The nanobody covers a largely acidic surface of a DUF3828 domain-containing protein from Gammaproteobacteria, where helices, strands and loops present glutamates and aspartates among several aromatic rings. All structures and outcomes described here are computed predictions, untested by measurement.

Target sequence: METLEEELRTTALEFGARIVAREFEAAHALLSPQLASEISPGDLEHEFDEMIVHFDTEDAAPVPDALQKVDEDDFGVWVYMPIEGDGELEAINLALKKEDGQYRITDIEWGKVWKGA

Starting nanobody sequence: EVQLVESGGGLVQPGGSLRLSCAASGFTFENSYMSWVRQAPGKGLEWIGRIGRSGYTYYNPSLKSLVTISRDNSKNTLYLQMNSLRAEDTATYYCARSRGSFFSPSNGLRRLDYWGQGTTVTVSS

This is the structural model for those sequences.
């Protein structure tokens, strides 16, 4: 398994933790300035709720041991972060780039990886 | 095979309205994020907006007041409603499948993995 840089992994997991705890303002604070100017904490809430609409539980959680790099481009390193609840699985995909010495989330893809997605 | 087929383009007068359709096949449409994109003659691609699985929409801020994106999952069809059309809205309009997530104008085009052939809208007196 390819090892993610610890600082990058910590940032991704903090974002996931904030989202599942419904702390959308705190999650928003982890976004790059560009992305933060284009989407709101409410947009994060709507996307999360849409992603987990089929979960029968309010208890969703990241799966830290399944975090993995899936790509890298000019938005940074793309990381797949599974989210589980009540036996169901989804995922948040994050692009992370170090800006001024700190990782920031530059883009987000909501939903588990599908062949057709 | 993923297929996206746009229809509904044509000639319309300034101030008019038009609804475009996009018929989708070859994938589970109800689980997809879909976008509309346009390209005016001699110009680059401009992302219009995205609609998610439950109908949540996000639009290019410069076009937000002019357009409404909707979907009918029972018909595997995506729609673009355009109102108060202007000559500068003359373009070829494409539907495209998004890989999901938030789209800003700066990111929206990067997330499109399958495109239709386009339908042409001409706004002229």

Residues are numbered sequentially along each chain, without an antibody numbering scheme. Each variant is compared with its parent, the best design so far.

## Serine 101 to aspartate

From what the model says, changing serine 101 to aspartate in the binder's CDR3 loop likely has no effect on binding. Serine rests against target Trp110, while aspartate makes a backbone hydrogen bond with it. However, the new carboxylate sits beside target Glu47, which loses its salt bridge to binder Arg50. Gain and cost may cancel, and the parent stays.

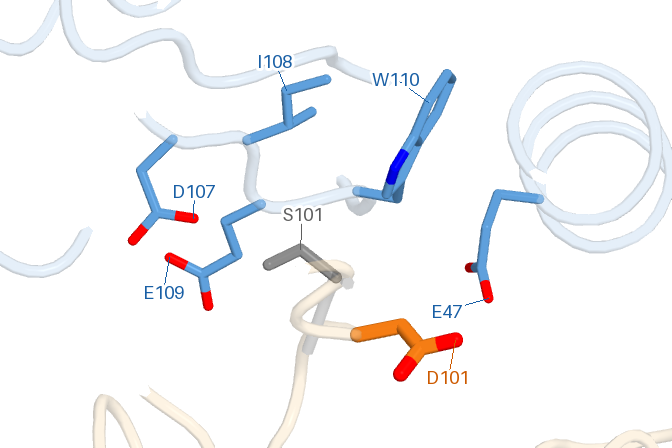
Serine 101 to aspartate, with the old side chain gray, the new one orange and target residues, including Glu47 and Trp110, blue. Throughout, dashed lines are the polar contacts of just the one model drawn; only those that persist from model to model count as bonds in the text.

## Serine 54 to asparagine

Changing serine 54 to asparagine in CDR2 moves predicted binding downward. Serine fits against target Glu50, hydrogen bonding through both backbone and side chain. The variant cannot be placed reliably, so we can only infer that the longer amide fits poorly. Serine remains.

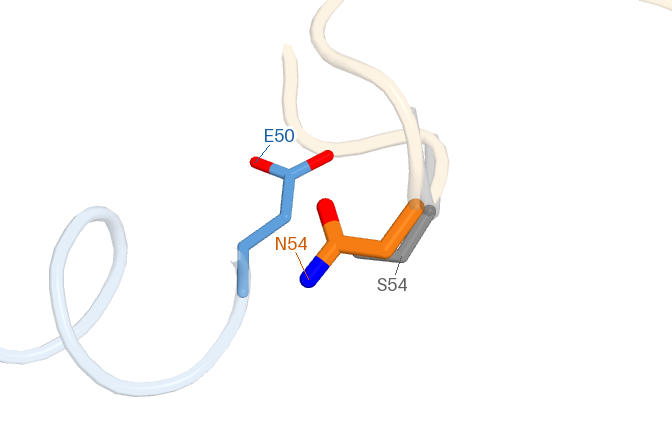
Serine 54 to asparagine, overlaid on the parent's pose beside target Glu50.

## Arginine 97 to tyrosine

The arginine 97 to tyrosine variant is predicted to gain affinity. Neither residue, at the base of CDR3, touches the target consistently. Elsewhere, binder Phe102 gains packing against target Trp78 and Glu109, and binder Tyr56 gains a backbone hydrogen bond to target Glu50. Tyrosine may act indirectly, by changing how the loop sits. The edit is carried forward.

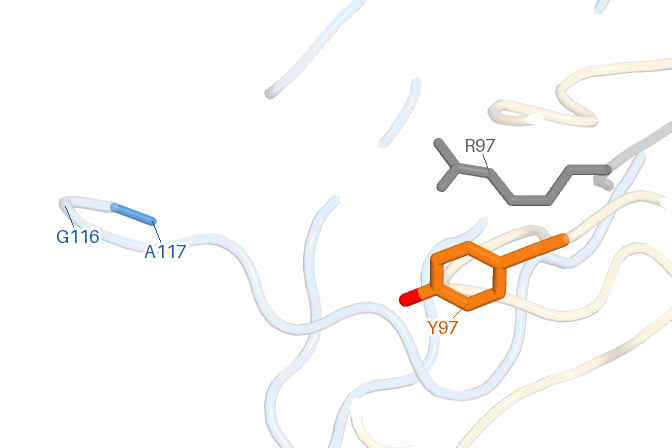
Arginine 97 to tyrosine, with target Gly116 and Ala117.

## Phenylalanine 102 to tyrosine

In the model, the phenylalanine 102 to tyrosine variant seems to bind about as strongly as the parent. Either ring in this CDR3 position lies against target Trp78, Asp107 and Glu109. The added hydroxyl bonds to target Glu109 while contact with target Ile108 disappears, apparently an even trade. The parent stays.

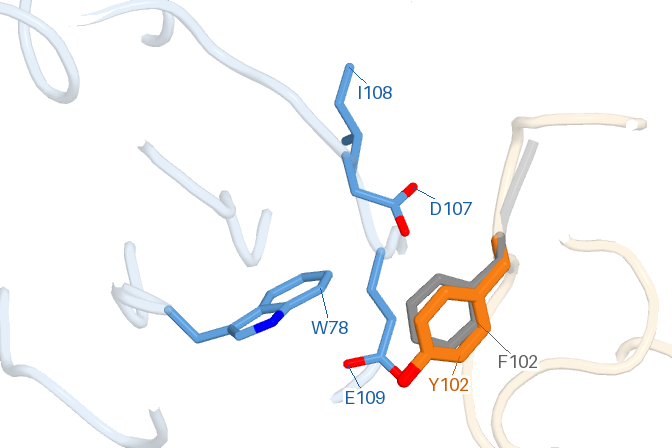
Phenylalanine 102 to tyrosine, with target Trp78, Asp107, Ile108 and Glu109.

## Arginine 53 to asparagine

According to the model, changing arginine 53 to asparagine in CDR2 likely diminishes binding. Arginine forms a salt bridge with target Glu90 and hydrogen bonds to the target backbone at Met51 and Gly111. Asparagine, short and neutral, only grazes target Glu50, and binder Phe102 shifts off target Trp78. Reach and charge probably both matter, and arginine remains.

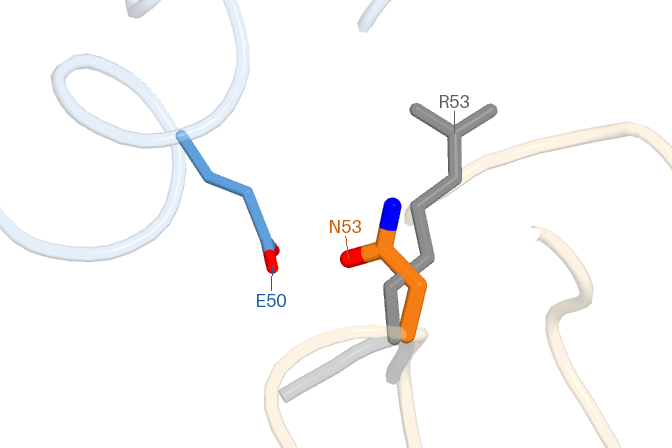
Arginine 53 to asparagine near target Glu50, with the parent overlaid on the variant's pose.

## Arginine 110 to asparagine

Changing arginine 110 to asparagine in CDR3 sends predicted binding sharply downward. Arginine lies against target Phe75 and pairs with target Asp107. Asparagine lacks its length and charge, a plausible cause, although the variant's own placement is uncertain. The edit is dropped.

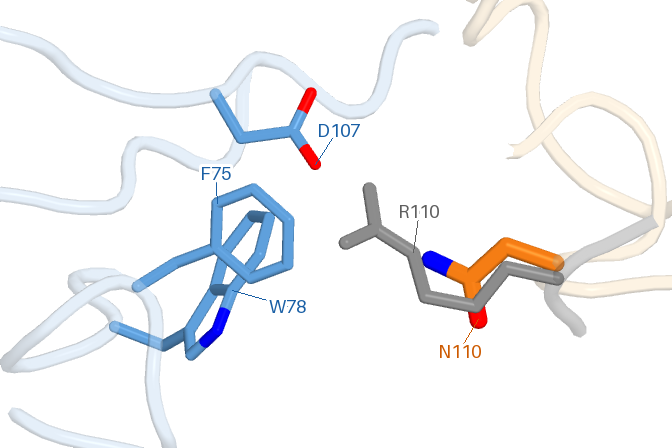
Arginine 110 to asparagine, overlaid on the parent's pose with target Phe75, Trp78 and Asp107.

## Arginine 111 to proline

The arginine 111 to proline variant is expected to lose a great deal of affinity. This CDR3 arginine forms salt bridges with target Asp71, Asp73 and Glu109. Proline removes the charge and restricts the backbone, and either could explain why no dependable binding arrangement emerges. The parent stays.

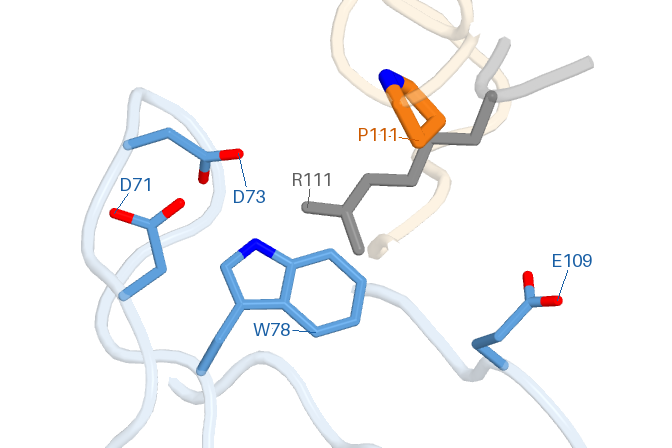
Arginine 111 to proline, with target Asp71, Asp73, Trp78 and Glu109.

## Tyrosine 33 to serine

As modelled, the tyrosine 33 to serine variant seems to bind less strongly than the parent. The CDR1 ring only brushes target Glu47, Glu50, Met51 and Trp110, and serine makes no lasting contact. Binder Arg53 also loses its bonds to target Met51 and Glu90, suggesting that the ring supports neighbouring CDR2. Tyrosine remains.

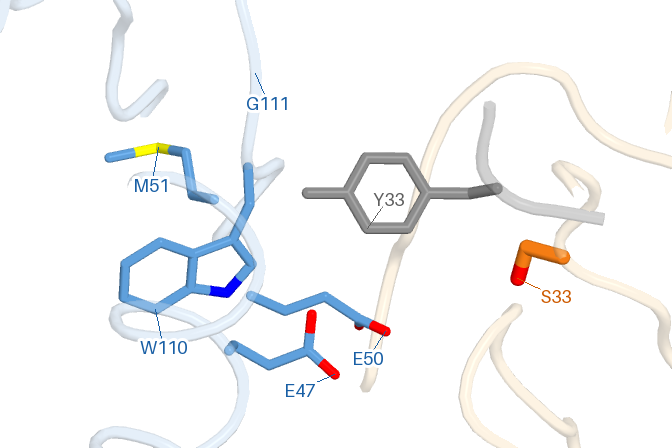
Tyrosine 33 to serine, with target Glu47, Glu50, Met51 and Trp110.

## Arginine 110 to phenylalanine

The model indicates that changing arginine 110 to phenylalanine likely diminishes binding. The ring keeps neither arginine's packing with target Phe75 nor its pairing with target Asp107, and binder Arg111 loses its bridges to target Asp71 and Glu109. Together with the asparagine result, this suggests that the position needs a long, positive side chain. The edit is dropped.

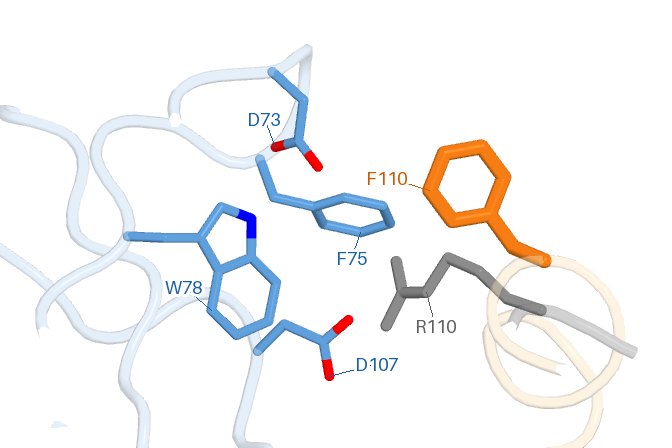
Arginine 110 to phenylalanine, with target Asp73, Phe75, Trp78 and Asp107.

## Arginine 111 to leucine

For arginine 111 to leucine, the predicted direction of binding is downward. Leucine touches target Glu109 but cannot replace the salt bridges to that residue, Asp71 and Asp73. A hydrocarbon is probably a poor partner for these carboxylates. The parent stays.

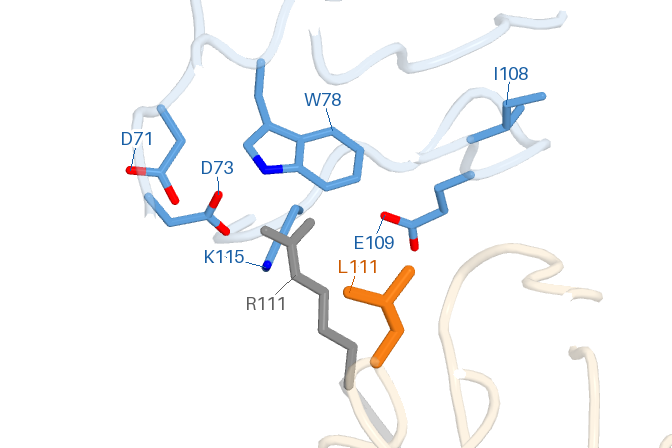
Arginine 111 to leucine, with target Asp71, Asp73, Trp78 and Glu109.

## Proline 105 to tyrosine

The proline 105 to tyrosine variant is predicted to lose affinity. This CDR3 proline hardly meets target Glu38, and the variant has no reliable placement, so contacts do not explain the loss. Proline may help shape the loop, and it is retained.

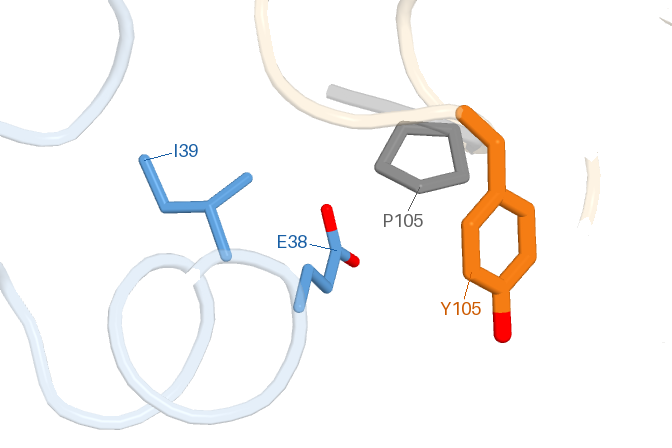
Proline 105 to tyrosine, with target Glu38 and Ile39.

## Serine 106 to glycine

In the prediction, the serine 106 to glycine variant seems to bind about as well as the parent. Removing this CDR3 side chain costs a hydrogen bond to target Glu38, and binder Asn107 leaves target Phe75. These contacts appear dispensable, as surface hydrogen bonds often are when water can substitute. The parent stays.

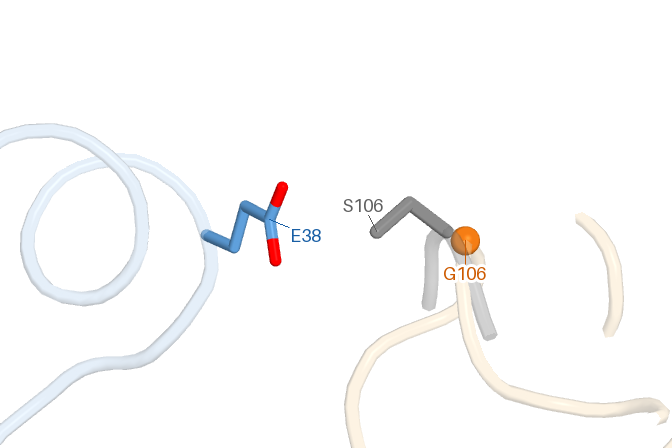
Serine 106 to glycine, with target Glu38.

## Phenylalanine 102 to lysine

From what the model says, changing phenylalanine 102 to lysine likely weakens binding. The ring covers target Trp78 and the strand from Asp107 to Glu109, whereas lysine finds no stable partner despite the acidic surroundings. Packing seems to be lost with nothing in return, and the edit is dropped.

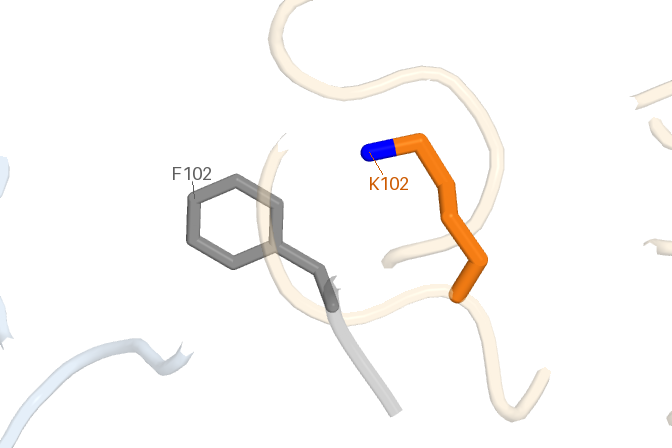
Phenylalanine 102 to lysine, with the parent overlaid on the variant's pose and no target residue near enough to draw.

## Phenylalanine 102 to arginine

Changing phenylalanine 102 to arginine moves predicted binding upward. Arginine preserves packing with target Trp78, Asp107 and Glu109 and adds a salt bridge to Asp107. Its flat guanidinium group can lie against a surface much as a ring does, which may explain the contrast with lysine. Elsewhere, binder Tyr58 and Pro105 gain contact with target Asp43, while binder Phe103 and Tyr56 give up some contacts. This variant becomes the parent.

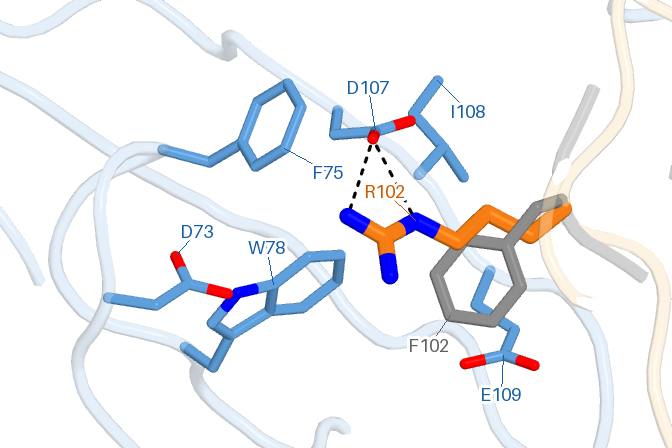
Phenylalanine 102 to arginine, with target Trp78, Asp107, Ile108 and Glu109.

## Arginine 111 to asparagine

The arginine 111 to asparagine variant is expected to keep the parent's affinity. In this parent, binder Arg111 bridges only to target Glu109, and asparagine substitutes a hydrogen bond to the same residue. A neutral polar partner apparently suffices here, whereas proline and leucine displaced a wider network in the earlier parent. The edit is not adopted.

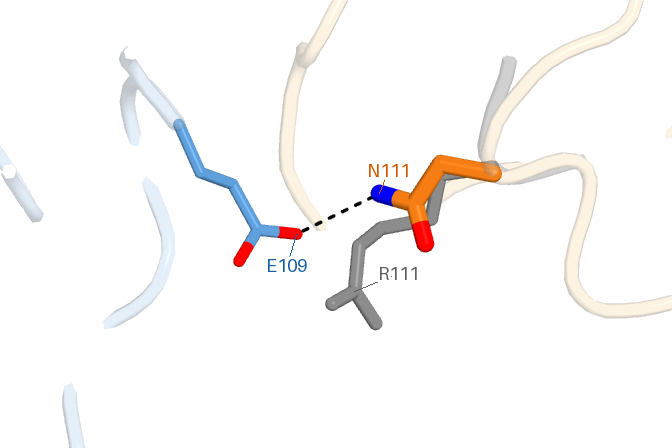
Arginine 111 to asparagine, with target Glu109.

## Tyrosine 56 to leucine

As modelled, the tyrosine 56 to leucine variant seems to bind far less strongly than the parent. The CDR2 ring rests on target His46, and with leucine the model cannot settle on a complex. A branched side chain may be unable to reproduce the contact between flat rings. Tyrosine remains.

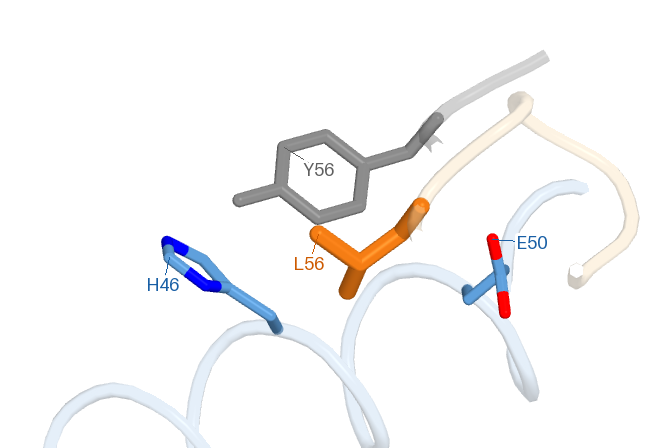
Tyrosine 56 to leucine, with target His46 and Glu50.

## Arginine 111 to lysine

According to the model, changing arginine 111 to lysine likely enhances binding. Lysine keeps the salt bridge to target Glu109, and binder Ser104 gains packing against target Glu38. The smaller charged group may let the loop sit better, though these contacts explain little of the gain. The edit is kept.

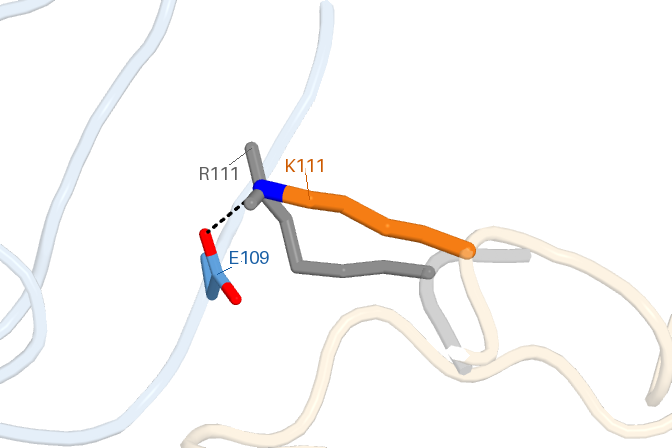
Arginine 111 to lysine, with target Glu109.

## What the target wants

The best design combines arginine 97 to tyrosine, phenylalanine 102 to arginine and arginine 111 to lysine. It is predicted to bind far better than the starting nanobody, with moderate confidence in the modelled interface.

Final nanobody sequence: EVQLVESGGGLVQPGGSLRLSCAASGFTFENSYMSWVRQAPGKGLEWIGRIGRSGYTYYNPSLKSLVTISRDNSKNTLYLQMNSLRAEDTATYYCAYSRGSRFSPSNGLRKLDYWGQGTTVTVSS

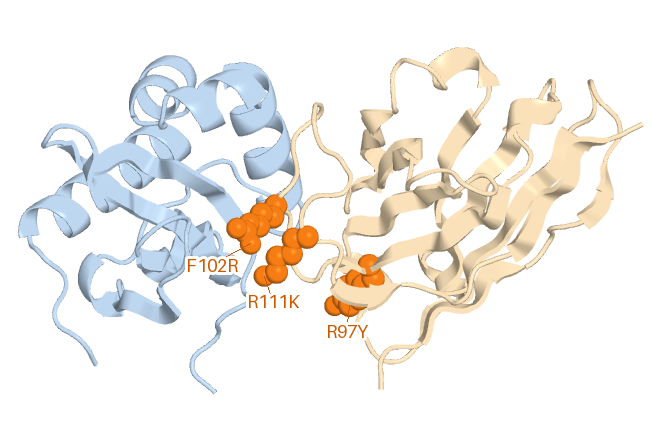
The final complex, with the target pale blue, the binder pale orange and the side chains that differ from the start as orange spheres.

The predictions favor an interface carried by CDR2 and CDR3. In CDR2, they favor a long, positive Arg53 reaching target Glu90, a small Ser54 against target Glu50 and an aromatic Tyr56 on target His46. In CDR3, they favor arginines at 102 and 110, both pairing with target Asp107 and the former also covering target Trp78. Binder position 111 suits a polar partner for target Glu109, preferably lysine. Binder Tyr33, Tyr97 and Pro105 are favored despite little direct contact, perhaps because they support the loops.

The predictions argue against shortening binder Arg53 or Arg110, removing the rings at 33 and 56, and placing phenylalanine at 110 or leucine or proline at 111. Nor do they reward charge alone, as lysine at 102 shows. On this acidic surface, a positive side chain is expected to help when its length and shape bring it to a particular carboxylate.